Engineer: The starting design is a 94-residue minibinder against the KEOPS complex Pcc1-like subunit from Acidianus, possibly just one domain of it.

Target: MKANIKIVADSYYAKEIVESMKIDNVDIPKGMDIKMSYTKNQIIVELSIEVTSSKSILTLRNTADEILEQITLLNNLLQKKDR

Starting design: PPLYEIYFNFEPDDDEEDKEILKELAKEGPKELFEFFSDFISKFGAAIPAIAEELGDEGEELIVEEAITTLQSMLVIAKQIAEAFEKILEKLLS

Backbone model:
């Protein structure tokens, strides 16, 4: 069984953020797959985890939270540089 | 801030080895998924007053529009969580 989260975030810096996150890869949790892509103005993240216990849902949640925090941080940093 | 859309999907199977996992998910899973939802709203909600104070009346309109869109996105994910747990209950009762 698999559980999935898809995140779509609007950003003027979608390419830069996705490329930066791919370089700075965090350890991917066991049984999890993370795919990141971008369009012109959108960041697309697809998380998938094999569900082996209720803790699998916690792992999926915590990973999604970390990704959202990192996207927000990078977007704010890039907006600040764009004076 | 960027607009976020978040989607959740889970399809339980009929395998007997997964029945105990589905029982655990029906017990603990709603909490974990609604905590993610609550944490996201809390982080976004905490930023709104500070941004509104800096931007004035024009900023308040933009922040209200973003808040409405965020709440609409959270309603979508809440519905998807409920549907997933309905499917879990159907498997456990069959």
């Amino acid at each position: 069984m698999k559980a999935n989260i898809k995140i779509v975030a609007d950003s003027y810096y979608a390419k830069e953020i996705v490329e930066s996150m791919k370089i700075d890869n965090v350890d991917i949790p066991k049984g999890m797959d993370i795919k990141m892509s971008y369009t012109k103005n959108q960041i697309i993240v697809e998380l998938s985890i094999e569900v082996t216990s209720s803790k699998s849902i916690l792992t999926l949640r915590n990973t999604a939270d970390e990704i959202l925090e990192q996207i927000t941080l990078l977007n704010n940093l890039l907006q600040k540089k764009d004076r | 801030p960027p607009l976020y859309e978040i989607y959740f999907n889970f399809e339980p199977d009929d395998d007997e080895e997964d029945k105990e996992i589905l029982k655990e998910l029906a017990k603990e899973g709603p909490k974990e998924l609604f905590e993610f939802f609550s944490d996201f709203i809390s982080k976004f909600g905490a930023a709104i007053p500070a941004i509104a104070e800096e931007l004035g009346d024009e900023g308040e309109e933009l922040i209200v529009e973003e808040a409405i869109t965020t709440l609409q996105s959270m309603l979508v994910i809440a519905k998807q969580i409920a549907e997933a747990f309905e499917k879990i209950l159907e498997k456990l009762l069959s």

How does it sit?

Analyst: Every structure and outcome here is computed, not measured. The binder's first strand pairs with the target's through backbone hydrogen bonds from L3, E5, Y7 and N9. The following loop and first helix gather around target M1. Further along that helix, L25, L33 and F36 cover a target patch including I57, A64 and L68, while E32 and E35 form salt bridges with target R61.

Engineer: What does L3->T do in the first strand?

Analyst: It is predicted to be tolerated. Threonine keeps the backbone hydrogen bond to target D10 and also rests against that residue. Backbone pairing probably needs no leucine here, but with no clear gain the start remains the working design.

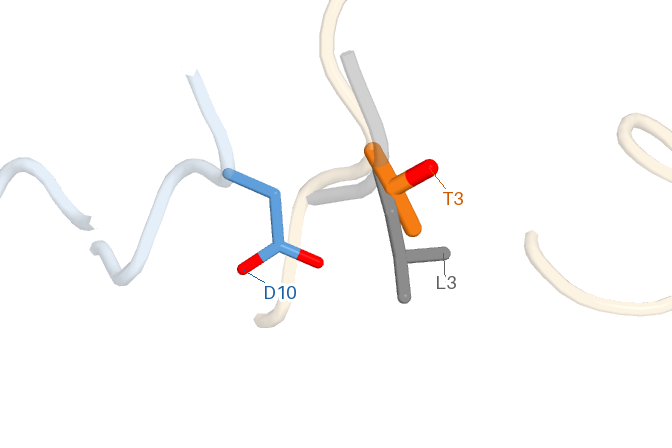
L3->T beside target D10, with the old side chain gray, the new one orange and target residues blue, as in all close-ups. Each close-up shows one of several predicted models, with close polar atoms joined by dashes; the text counts only contacts that most of the models share.

Engineer: And Y7->E + F8->L, along the same strand?

Analyst: The pair is predicted to impair binding severely. Binder Y7 lay against target K6, and F8 grazed target A3, N4, I5 and L60. The variant has no reliable placement. Losing both rings may weaken the strand's support, though neither edit can be blamed alone.

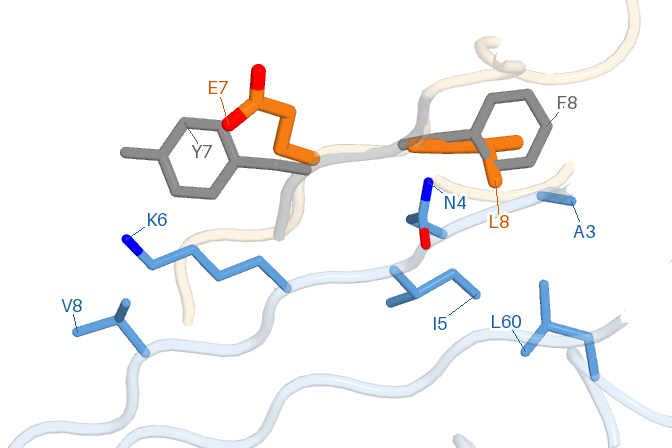
Y7->E + F8->L with target A3, N4, I5, K6, V8 and L60.

Engineer: What about L25->D in the first helix?

Analyst: The predicted effect is strongly negative. Leucine nestled against target S54 and I57, whereas with aspartate the complex cannot be modelled confidently. A short, charged side chain probably makes a poor cover for isoleucine.

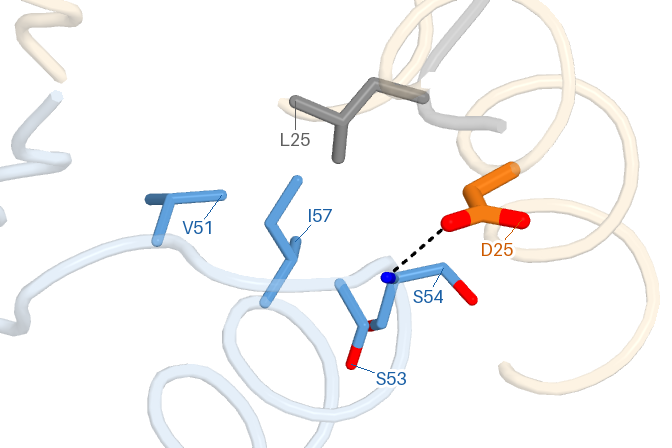
L25->D with target V51, S53, S54 and I57.

Engineer: And L25->F?

Analyst: This is also predicted to be very damaging, again leaving no dependable arrangement. Since phenylalanine is hydrophobic too, the site by target S54 and I57 seems to need leucine's size and shape as well as its nonpolar character.

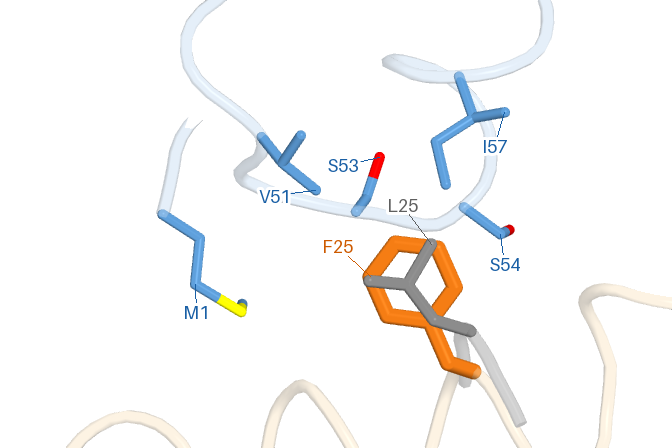
L25->F with target M1, V51, S53, S54 and I57.

Engineer: How does F8->Q + F36->L fare?

Analyst: It is predicted to impair binding greatly, and the binder's position becomes uncertain. The F36 ring in the first helix lay across target R61, A64 and L68. Leucine offers less surface there, while glutamine makes strand position 8 polar. Either could be responsible.

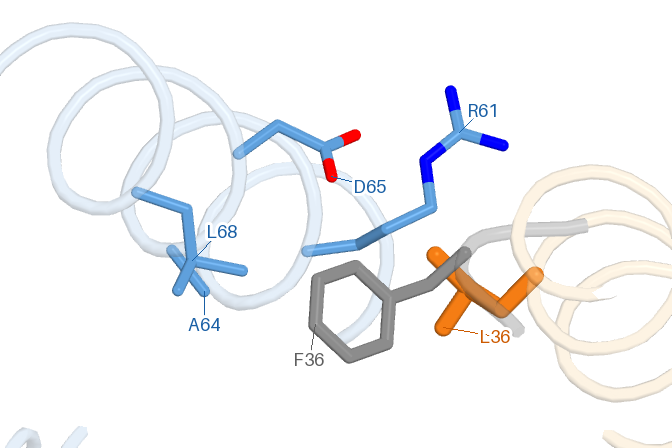
F36->L, laid onto the earlier design's pose, with target R61, A64, D65 and L68.

Engineer: What happens with E35->I in the first helix?

Analyst: Predicted binding is essentially unchanged. The salt bridge to target R61 goes, and isoleucine finds no lasting partner. That bridge looks dispensable, perhaps because binder E32 also pairs with R61. The working design is still the start.

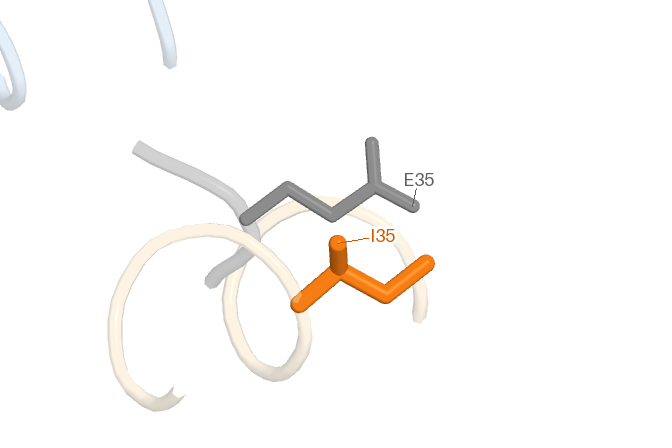
E35->I, with the old binder laid onto the new pose and no target residue close enough to draw.

Engineer: And P12->E + D13->E in the loop?

Analyst: They are predicted to be tolerated, without enough benefit to be kept. Position 12 still brushes target M1, while position 13 loses its hold on it. Binder F10 shifts its packing, and E11 gains a backbone hydrogen bond to target K2, so losses and gains may cancel.

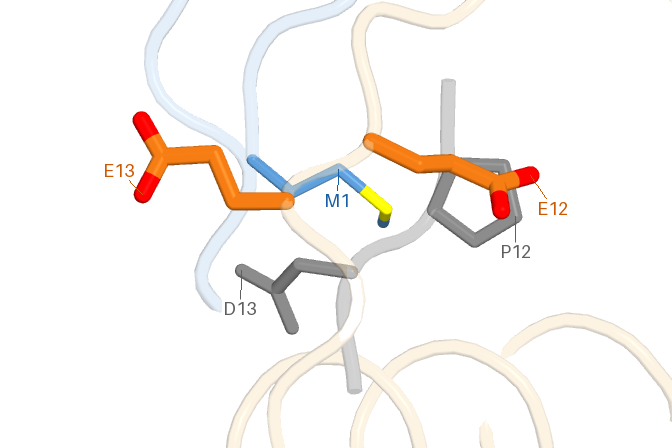
P12->E + D13->E beside target M1.

Engineer: What does L33->G do in the first helix?

Analyst: It is predicted to be damaging. Leucine pressed against target I57, but glycine only skims target R61. New contacts appear elsewhere, yet removing the side chain probably leaves a gap, and glycine tends to loosen helices.

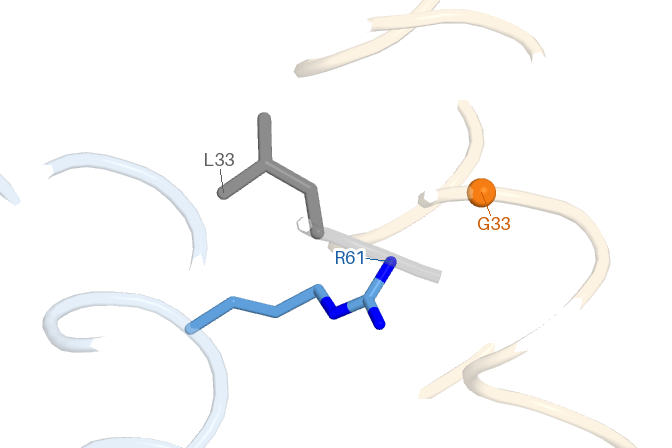
L33->G near target R61, with the old binder laid onto the new pose.

Engineer: What about I77->F in the second helix?

Analyst: This is predicted to be highly advantageous, and it joins the working design. Neither side chain touches the target consistently. Elsewhere, binder P2 now meets target T72, Y4 hydrogen-bonds to the backbone of target L68, and E54 to target Q79. The larger ring may adjust the binder's internal packing and seat it better, but that is an inference.

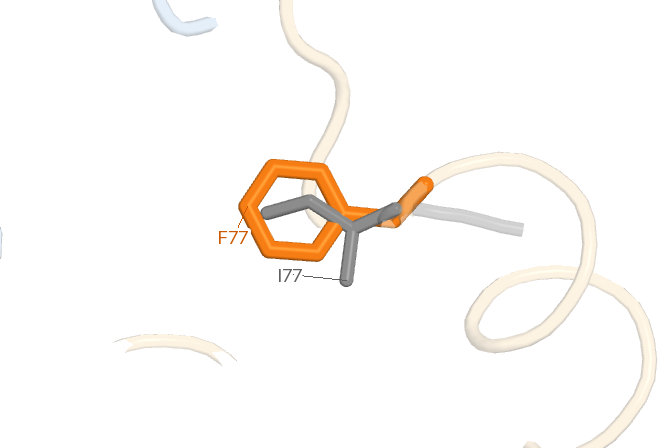
I77->F, with no target residue close enough to draw.

Engineer: And F37->Y in the first helix?

Analyst: Its predicted effect is heavily negative. Neither ring has a steady target contact, but binder Y4 loses its hydrogen bonds to target L68 and T72, and L25 leaves target V51. Despite some new strand packing, the added hydroxyl may disturb the fold that positions these residues.

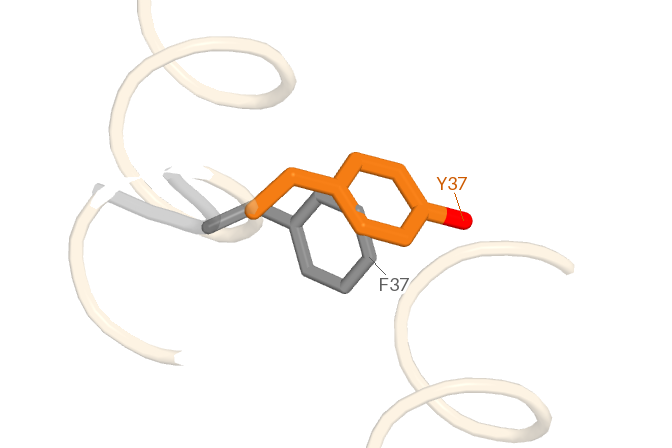
F37->Y, with the old binder laid onto the new pose and no target residue close enough to draw.

Engineer: How about E5->R + E66->M, in the strand and second helix?

Analyst: Together they are predicted to improve binding, and both enter the working design alongside F77. Arginine keeps the backbone bond to target V8, lies against that residue and forms a salt bridge with target D10. Methionine also reaches D10, where glutamate had no steady contact. Removing negative charges near an aspartate makes chemical sense, though the credit cannot be divided.

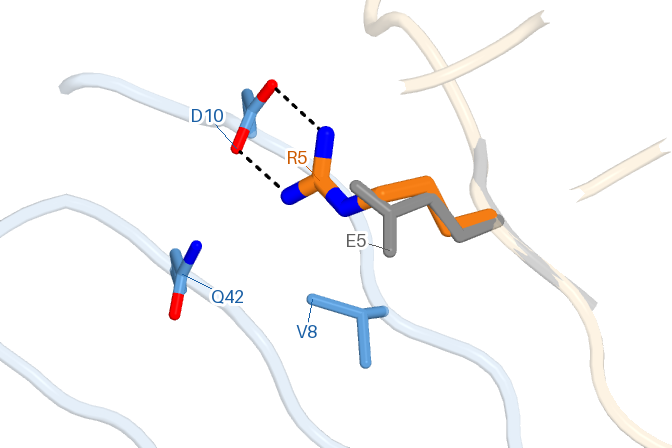
E5->R with target V8, D10 and Q42.

Engineer: What does P1->N do at the binder's tip?

Analyst: It is predicted to impair binding. Proline lightly touched target T72, N75, N76 and Q79, and asparagine makes a hydrogen bond to N76. The contacts alone do not explain the decline, although proline's rigidity may matter.

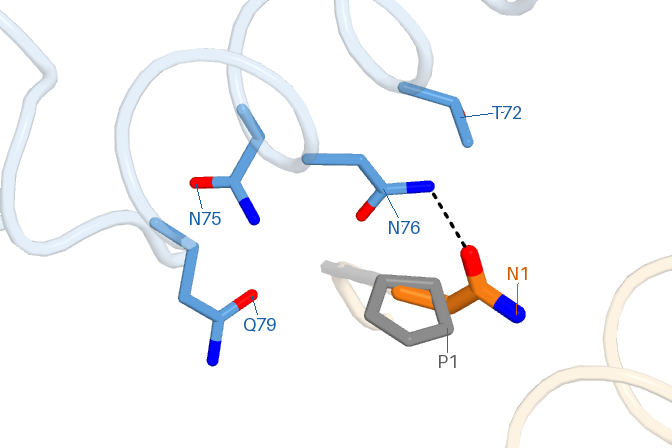
P1->N with target T72, N75, N76 and Q79.

Engineer: And L62->E in the second helix?

Analyst: The predicted effect is negative. Neither residue engages the target steadily, but binder F36 loses contact with target L68. A charge in place of leucine may unsettle the packing that supports the interface.

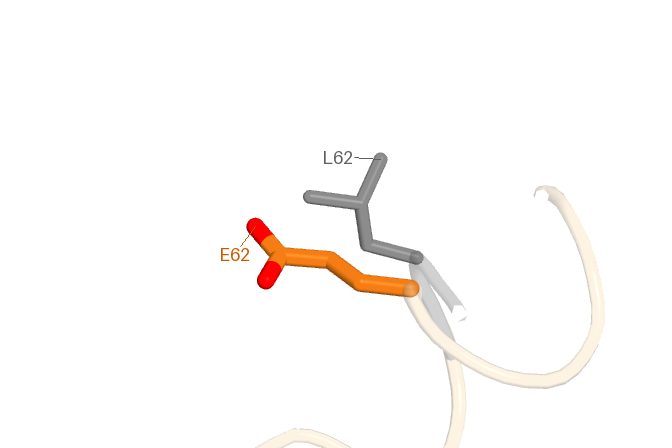
L62->E, with the old binder laid onto the new pose and no target residue close enough to draw.

Engineer: What about P1->N + N9->T?

Analyst: That combination is predicted to be severely damaging. Binder N1 merely grazes target T72 and N76. In the strand, T9 keeps the backbone bond to target N4 and adds another hydrogen bond to it. The drop exceeds that of P1->N alone, suggesting that threonine adds a cost, but its contacts do not show why.

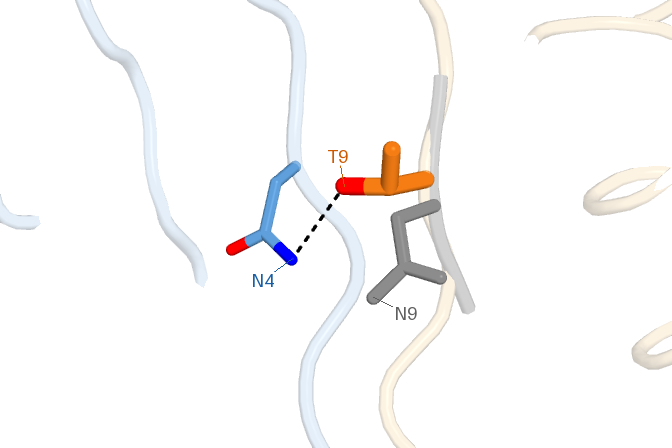
N9->T beside target N4.

Engineer: How does L33->F fare?

Analyst: Binding is predicted to be impaired. The ring still meets target I57, but binder L25 loses that contact, and F36 comes away from target D65 and L68. Taken with the glycine trial, this suggests a space that suits leucine: glycine underfills it and phenylalanine displaces its neighbours.

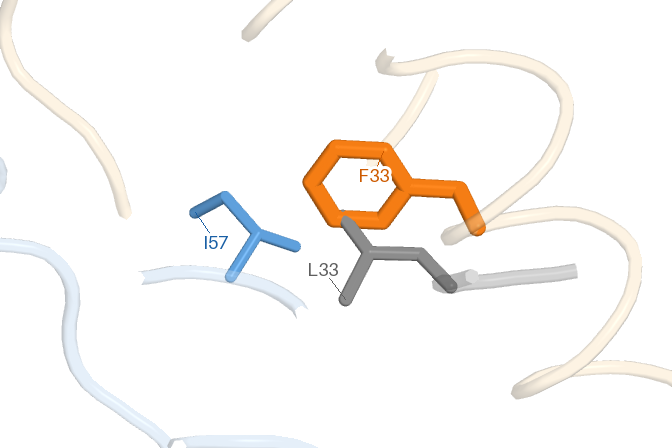
L33->F beside target I57.

Engineer: And F8->M + I63->E, in the strand and second helix?

Analyst: The predicted effect is sharply negative. Methionine sits more firmly on target I5 than the ring did, and position 63 stays off the interface. Contacts reshuffle, with binder F10 leaving target K2 and L25 leaving target S54. Either edit could disturb the binder's own packing. Every F8 replacement comes with a second edit, so its role remains unresolved.

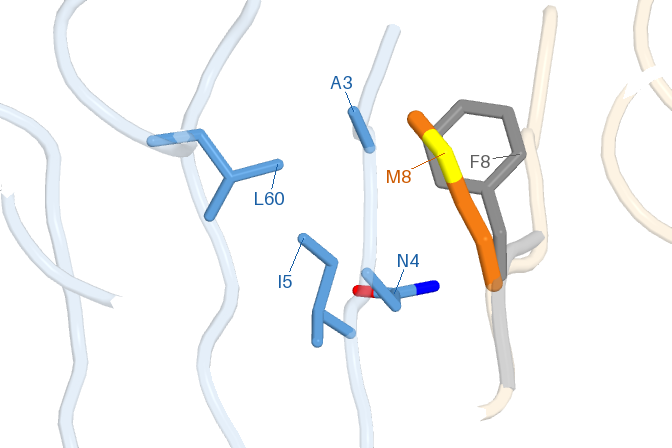
F8->M with target A3, N4, I5 and L60.

Engineer: What does F36->Y do?

Analyst: It is predicted to be damaging. Tyrosine hydrogen-bonds to target R61 and D65 and touches L58, but gives up the packing on target I5, A64 and L68. Binder Y4 also loses contacts with target L68, I71 and T72. The hydroxyl seems to draw the ring toward polar partners at the expense of hydrophobic contact.

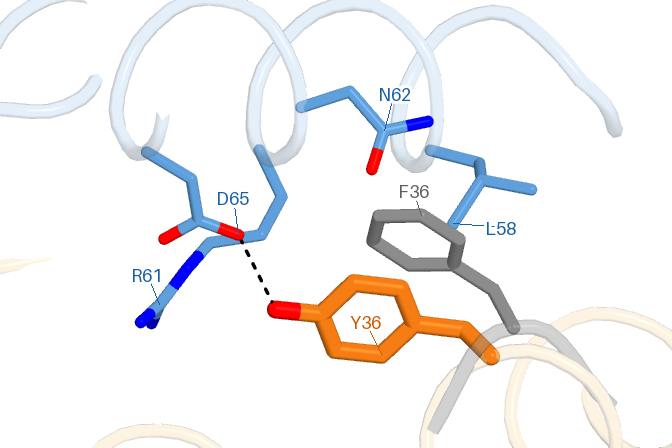
F36->Y with target L58, R61, N62 and D65, the old binder laid onto the new pose.

Engineer: Which design comes out best overall?

Analyst: The one carrying E5->R + E66->M + I77->F. It is predicted to bind far better than the start, with a confidently modelled interface.

Final design: PPLYRIYFNFEPDDDEEDKEILKELAKEGPKELFEFFSDFISKFGAAIPAIAEELGDEGEELIVEMAITTLQSMLVFAKQIAEAFEKILEKLLS

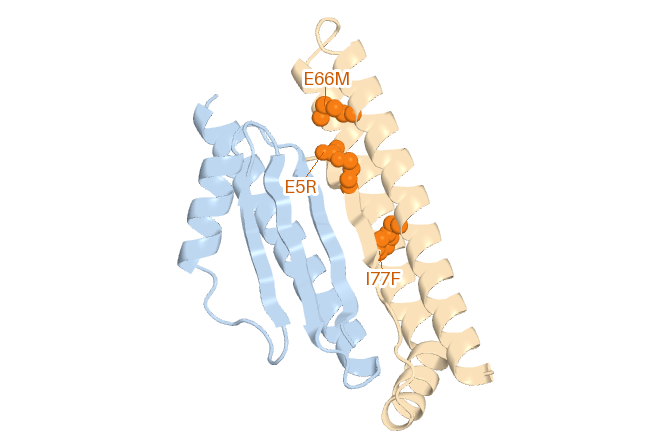
The whole final complex, with the target pale blue, the binder pale orange and side chains that differ from the start as orange spheres.

Engineer: So what does this target want from a binder?

Analyst: The predictions favor a strand paired with target N4, K6, V8 and D10, with binder Y4 reaching target L68 and T72 and F10 lying against the target's N-terminus. Beside it, they favor closely fitted hydrophobic side chains: leucines at binder 25 and 33 on target I57, and phenylalanine at 36 over target A64 and L68. Near target D10, they prefer binder R5 and M66, as a pair, to glutamates. Away from the interface, they favor F37, L62 and especially F77, and the binder's P1 and N9 appear worth keeping.

Binder positions 3, 12, 13 and 35 allow some change. The predictions argue against resizing the fitted leucines, putting charge at 25 or 62, or adding hydroxyls at 36 or 37. An extra hydrogen bond is not enough on its own to improve predicted binding.